Substitutions in a minibinder against thiol-disulphide oxidoreductase DCC

The target was the thiol-disulphide oxidoreductase DCC from Gammaproteobacteria.

Target sequence: MGSPRRPVVFFDGGCPLCRREIGHYQRLDHAGHVDWRDIHADASPLEPWGIDWDAAMRRMHAVDATGQIHSGAWAFVVVWRQLPYYRALGAVLARLPPVVRLMDRAYNWIARRRWRARCDHGVCHPNR

Starting binder: GLSSAYYAVLPMFERLVYDLRNDDDDDDDDEDRELFLAWQAIKLLIVVRVLIPRRERRRVLRRAIRFFRENIRNPEIRDEAIRFARAILLR

All structures and changes in binding described here were predicted by computation, and none was measured.

1. With alanine in place of Val47 and phenylalanine in place of Leu51, both in the binder's second helix, binding probably improved. Leu51 had made no lasting contact, whereas the phenylalanine lay against the target's Ala88 and Leu89, and Ala47 still reached Leu89. The binder's Leu2 left that same patch. An aromatic ring plausibly covered this nonpolar surface well, although neither substitution was tested alone. The pair became the baseline.

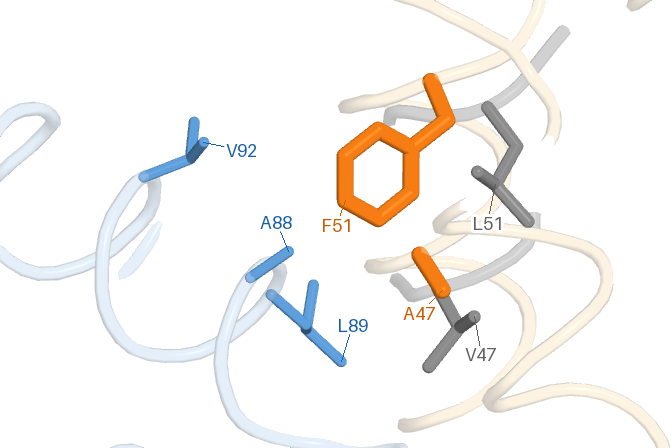
Phenylalanine in place of binder Leu51 and alanine in place of Val47, with old side chains in gray, new ones in orange and target Ala88, Leu89 and Val92 in blue. Here and below, any dashes link polar atoms that lie close in one sampled model; the description keeps to bonds found in a majority of the models.

2. Applied to this baseline, leucine in place of Gln40, in the second helix, was predicted to be neutral for binding. The glutamine had formed a hydrogen bond to the target's Glu21, which leucine could not make and only grazed. That bond was apparently dispensable, perhaps because the binder's Lys43 already paired with Glu21. The baseline was retained.

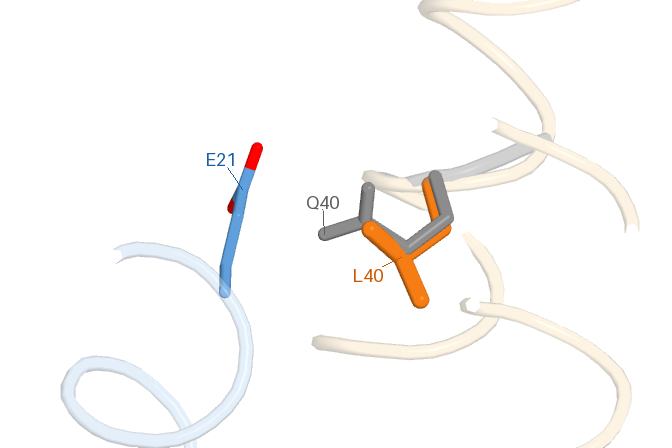
Leucine in place of binder Gln40, with target Glu21.

3. For valine in place of Ile46, in the second helix, with leucine in place of Ala81, in the fourth, the likely result was no change in binding. The shorter valine kept the target's Leu93 and Met103 but lost Val99. Ala81 had only brushed the target's Trp109, and leucine found no regular partner. A smaller branched side chain seemed tolerable at position 46, but neither substitution was kept.

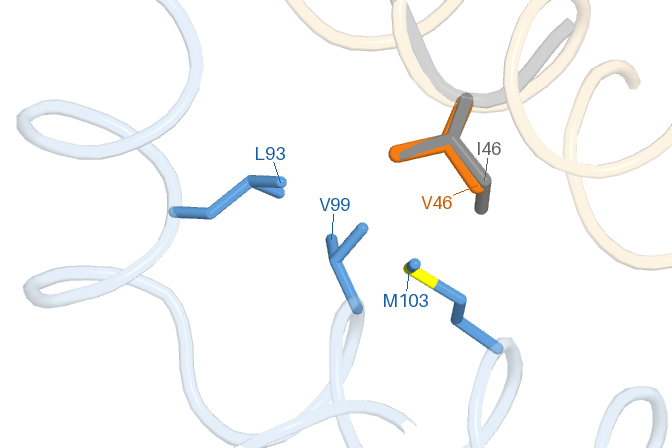
Valine in place of binder Ile46, with target Leu93, Val99 and Met103.

4. When glutamate was introduced in place of Phe84, in the fourth helix, the predicted verdict was a large impairment of binding. The ring had rested against the target's Arg105, Ala106 and Trp109. Glutamate held none of these contacts and formed no salt bridge with the arginine. A carboxylate is costly to remove from water, and probably suited this largely nonpolar face poorly. Phe84 stayed.

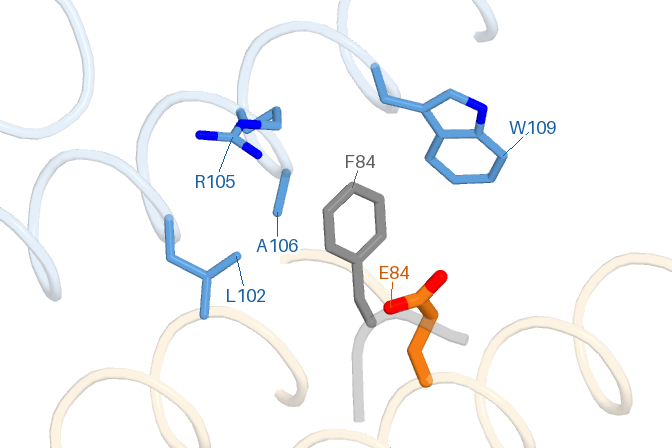
Glutamate in place of binder Phe84, with target Leu102, Arg105, Ala106 and Trp109.

5. For the candidate with threonine in place of Asp23, in a loop, and arginine in place of Glu76, in the fourth helix, binding probably persisted unchanged. Threonine exchanged a salt bridge to the target's Arg20 for a hydrogen bond and close packing. Arg76 gave up salt bridges to the target's Arg113 and Arg116, while the binder's Asp32 gained one to Arg114. These ion pairs seemed replaceable, and the baseline stood.

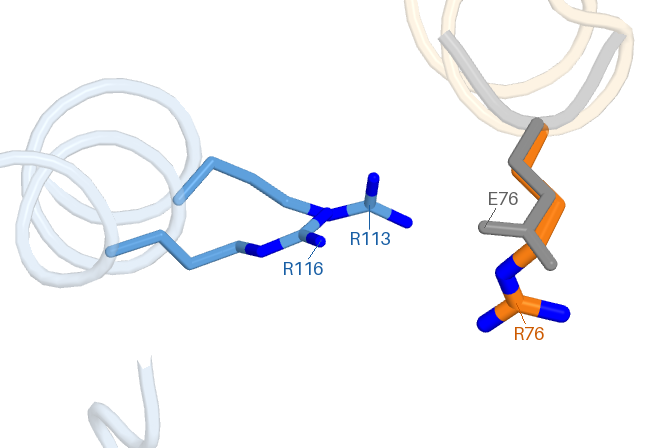
Arginine in place of binder Glu76, with target Arg113 and Arg116.

6. Alanine in place of Met12, in the first helix, together with serine in place of Lys43, in the second, was predicted to be severely detrimental to binding. Ala12 kept the target's Tyr85 and Tyr86 but no longer reached His24 or Leu28. Lys43 had made a salt bridge to the target's Glu21 and a hydrogen bond to Tyr25 while lying against Trp80 and Met103; serine retained only a faint touch on Trp80 and Met103. Either shortening could have been responsible, and both were discarded.

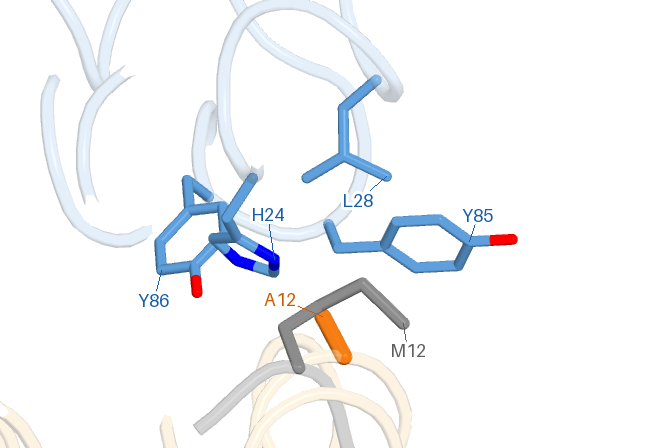
Alanine in place of binder Met12, with target His24, Leu28, Tyr85 and Tyr86.

7. Leucine in place of Ile77, in the fourth helix, likely meant worse binding. Like isoleucine it met the target's Trp109, and it added Arg113, so the local contacts did not explain the decline. Farther away, the binder's Phe13 lost the target's Trp80 and Tyr86, and its Arg15 came near the like-charged target Arg27, hinting at a shift of the first helix. Ile77 was retained.

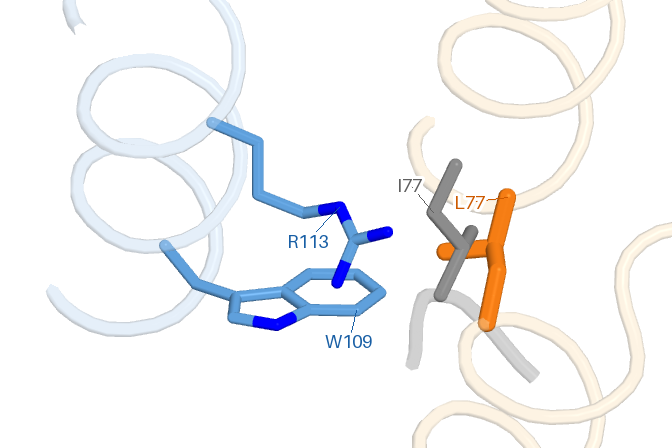
Leucine in place of binder Ile77, with target Trp109 and Arg113.

8. With isoleucine introduced in place of Arg49, in the second helix, the expected verdict was impaired binding. Arginine had scarcely reached the target's Val99, and isoleucine settled against it. Elsewhere on that helix, however, Ala38 lost the target's Trp109 and Trp39 lost Ala106. The new nonpolar contact may have come at the expense of the helix's overall fit, and it was not adopted.

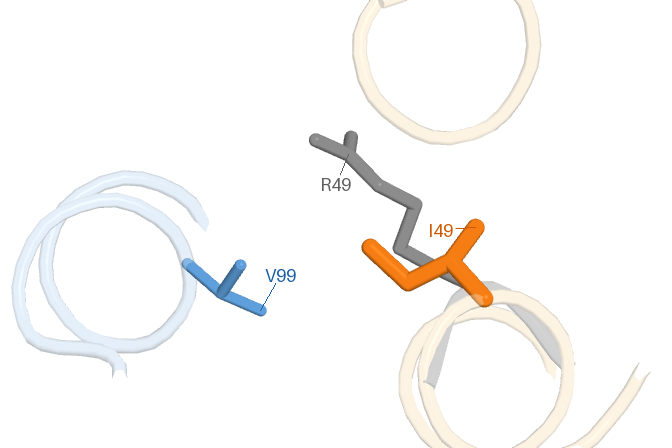
Isoleucine in place of binder Arg49, with target Val99.

9. For the candidate with threonine in place of Phe36 and leucine in place of Ile46, both in the second helix, binding probably deteriorated sharply. Phe36 had covered the target's Leu17, Arg20 and Glu21; threonine kept only Leu17 and added a hydrogen bond to Arg114. Leu46 held the target's Met103 but lost Leu93 and Val99. Thinner packing at both sites was a plausible cause, though their shares could not be separated. The baseline was unchanged.

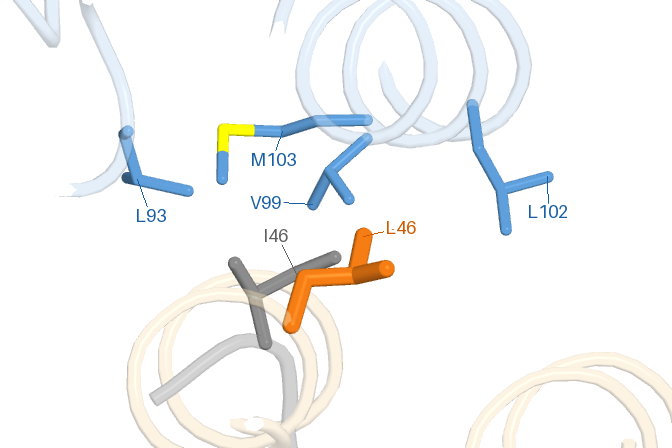
Leucine in place of binder Ile46, with target Leu93, Val99, Leu102 and Met103.

10. Methionine in place of Asp28, in the binder's aspartate-rich loop, was predicted to be beneficial for binding. The aspartate had lacked a consistent partner, whereas methionine lay across the target's Pro16, Leu17 and Arg20. The binder's neighbouring Asp27 also gained contact with Pro16 and a salt bridge to the target's Arg19. A flexible nonpolar side chain probably anchored the loop on a hydrophobic patch that aspartate could not use. This candidate became the baseline.

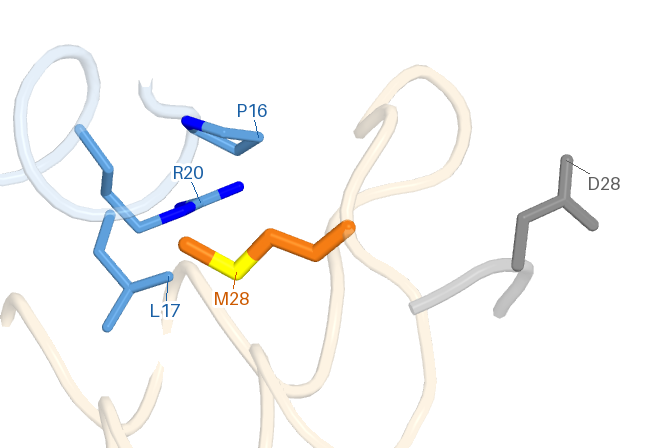
Methionine in place of binder Asp28, with the old binder laid onto the new pose and target Pro16, Leu17 and Arg20 drawn.

11. The likely result of phenylalanine in place of Asp32, early in the second helix, was no change in binding. The ring kept the aspartate's contact with the target's Leu17 and extended to Arg114, Ala117 and Arg118. Meanwhile the binder's Leu35 lost the target's Trp109, and its Phe36 lost Glu21. Gains and losses may have cancelled, and Asp32 remained.

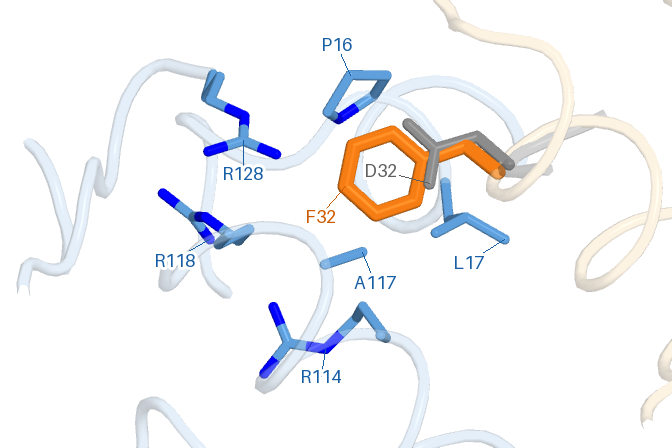
Phenylalanine in place of binder Asp32, with target Pro16, Leu17, Arg114, Ala117, Arg118 and Arg128.

12. When leucine was introduced in place of Val50, in the second helix, the computed verdict was weaker binding. Valine had fitted against the target's Val92 and Leu93, but leucine met only Leu93. The binder's Met12 also lost the target's His24 and Leu28. The longer side chain probably fitted this spot less closely and disturbed the seating of the binder. Val50 was kept.

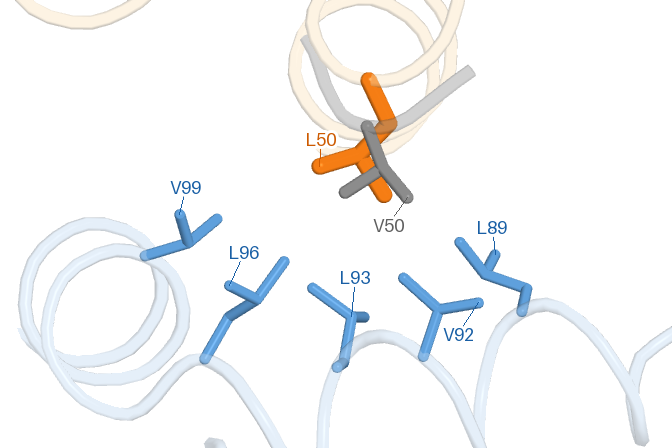
Leucine in place of binder Val50, with target Leu89, Val92, Leu93, Leu96 and Val99.

13. With isoleucine in place of Phe51, in the second helix, and tyrosine in place of Phe84, in the fourth, binding probably deteriorated. Ile51 lost the target's Ala88 and Leu89. Tyr84 preserved the old ring's contacts and added the target's Leu102 and a hydrogen bond to the backbone of Arg105. Losing the ring at position 51 was the more obvious explanation, consistent with the first candidate, but tyrosine could not be cleared. Both were set aside.

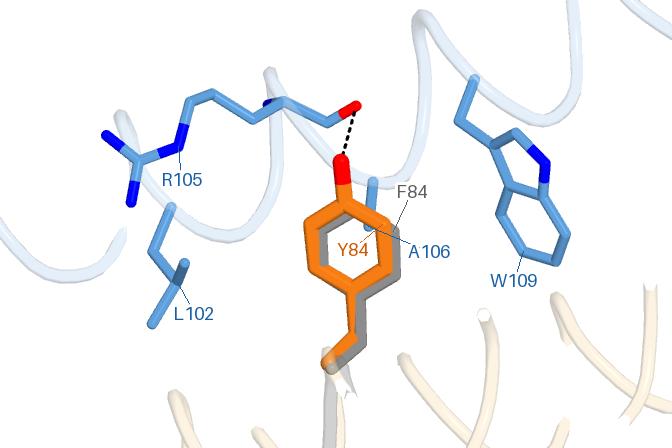
Tyrosine in place of binder Phe84, with target Leu102, Arg105, Ala106 and Trp109.

14. Glycine in place of Ala5, in the first helix, was predicted to be neutral for binding. Both residues made only glancing contact with the target's Ala88, so the methyl group apparently contributed little. The baseline was retained.

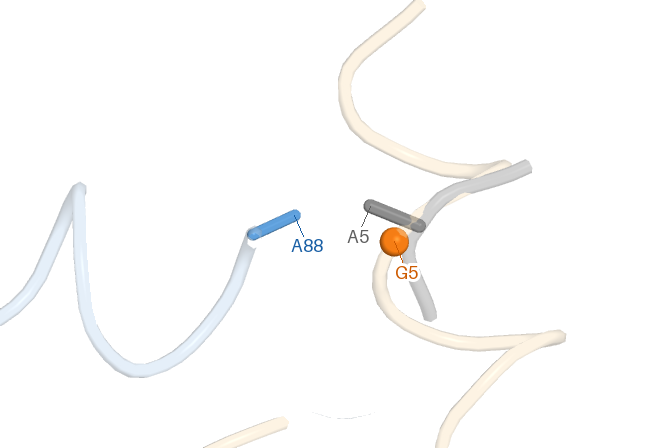
Glycine in place of binder Ala5, with target Ala88.

15. Threonine in place of Leu16, in the first helix, likely meant worse binding. Leucine had leaned on the target's His24, which the shorter, more polar threonine did not hold. The binder's Met12 also lost the target's Tyr86, and its Lys43 lost Met103. Leucine's reach probably helped to seat this helix, and it was kept.

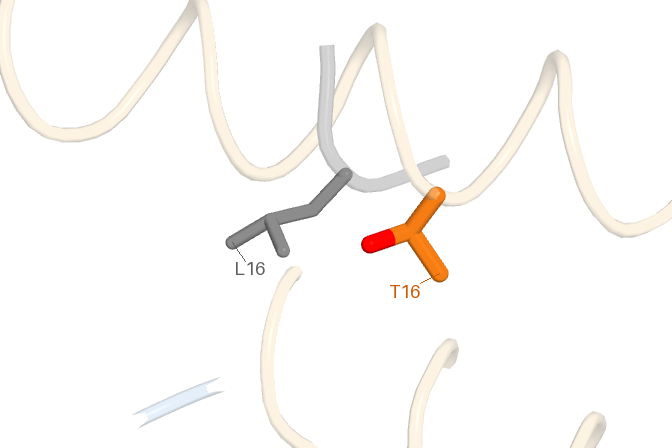
Threonine in place of binder Leu16, with the old binder laid onto the new pose and no target residue near enough to be drawn.

16. When glutamine in place of Met12 and alanine in place of Phe84 were introduced together, the predicted verdict was no change in binding. Glutamine, similar in length to methionine, kept the target's His24, Tyr85 and Tyr86 and lost Leu28. Ala84 retained only a marginal contact with the target's Ala106. Since the ring could be removed here, the fourth candidate had probably suffered more from glutamate's charge than from lost packing. The baseline stood.

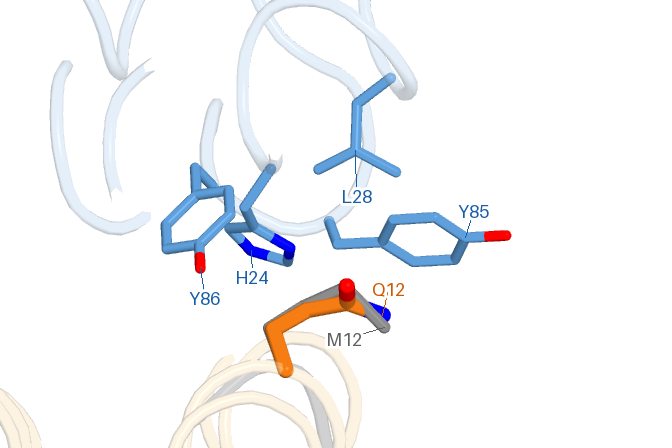
Glutamine in place of binder Met12, with target His24, Leu28, Tyr85 and Tyr86.

17. For the candidate with aspartate in place of Arg91, at the binder's C-terminus, binding probably persisted unchanged. Arginine had sat near the target's like-charged Arg105. Aspartate removed that proximity but formed no lasting contact of its own. Repulsion at the chain end was presumably weak, and the substitution was not kept.

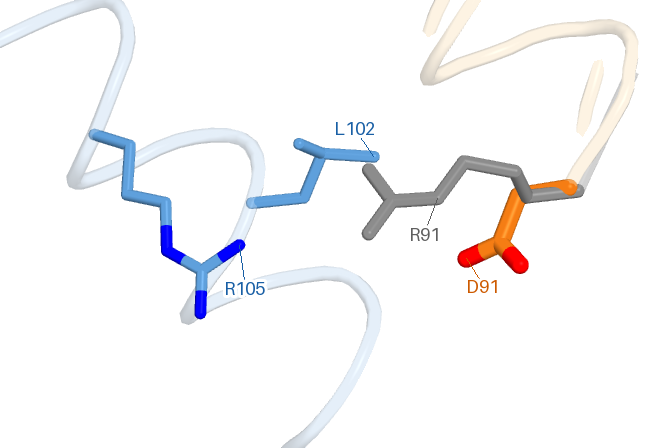
Aspartate in place of binder Arg91, with target Leu102 and Arg105.

18. Isoleucine in place of Leu20, in the first helix, combined with glutamate in place of Ile46, was predicted to be detrimental to binding. Ile20 largely withdrew from the target's Arg20. Glu46 lost the target's Leu93, kept Val99 and Met103, and added Leu102 and a hydrogen bond to the backbone of Met103. That bond may not have repaid the cost of placing a charge among nonpolar residues, although either substitution could have contributed. Neither was adopted.

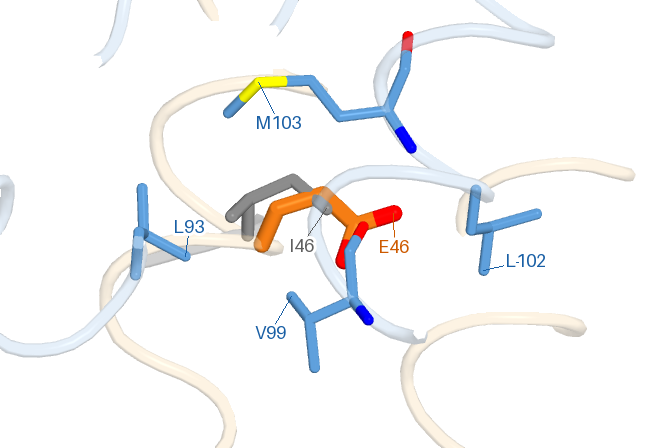
Glutamate in place of binder Ile46, with target Leu93, Val99, Leu102 and Met103.

19. For glutamate in place of Asp19, in the first helix, with proline in place of Leu35, in the second, the likely result was worse binding. Asp19 had only skimmed the target's Arg20, and glutamate found no partner. Leu35 had spanned the target's Trp109, Ile110 and Arg113, of which proline kept only Ile110. Proline also lacks the amide hydrogen used in helical hydrogen bonding, making it the likelier cause, though it was not tested alone. The baseline was retained.

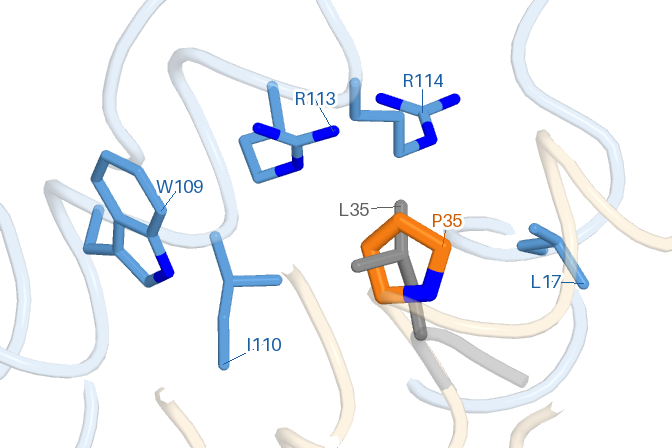
Proline in place of binder Leu35, with target Leu17, Trp109, Ile110, Arg113 and Arg114.

The best design overall was the tenth candidate, carrying Ala47, Phe51 and Met28. It was predicted to bind better than the starting binder, and its interface was modelled with confidence.

Final binder: GLSSAYYAVLPMFERLVYDLRNDDDDDMDDEDRELFLAWQAIKLLIAVRVFIPRRERRRVLRRAIRFFRENIRNPEIRDEAIRFARAILLR

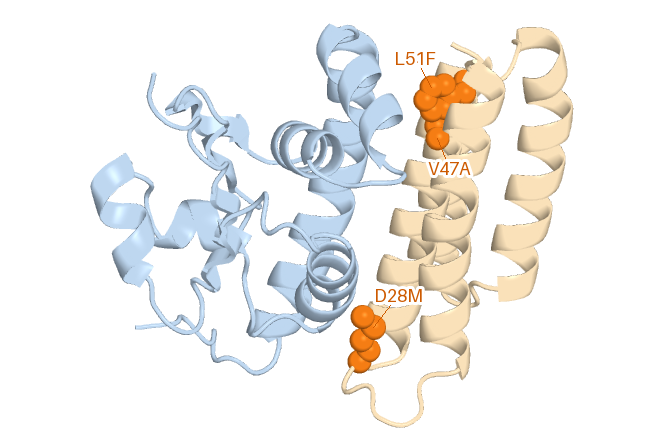
The whole final complex, with the target in pale blue, the binder in pale orange and the side chains that differ from the start as orange spheres.

The predictions favored a closely fitted, mostly nonpolar interface centred on the binder's second helix. That helix offered Leu35 to the target's Trp109 and Ile110, Phe36 to Leu17, isoleucine or valine at position 46 to Leu93 and Met103, and the compact Val50 to Val92 and Leu93. Phe51, accompanied by Ala47, covered the target's Ala88 and Leu89. The binder's Lys43 combined packing with polar bonds to the target's Glu21 and Tyr25, and its Trp39, never varied, lay against Phe76, Met103, Tyr107 and Ile110. Evidence for positions 35, 36, 43, 46, 47 and 51 came only from paired substitutions.

Around this core, the predictions favored methionine at binder position 28 against the target's Pro16 and Leu17, Leu16 against His24, a long side chain at position 12 beside Tyr85 and Tyr86, and Ile77 against Trp109. They disfavored glutamate at position 84 and isoleucine at 49 and, less certainly, glutamate at 46 and proline at 35. Changes to peripheral charges at positions 23, 76 and 91 made little predicted difference. Extra hydrophobic contact was favored where it reached an unused patch, as with Met28, but even the conservative exchange to leucine was disfavored at positions 50 and 77.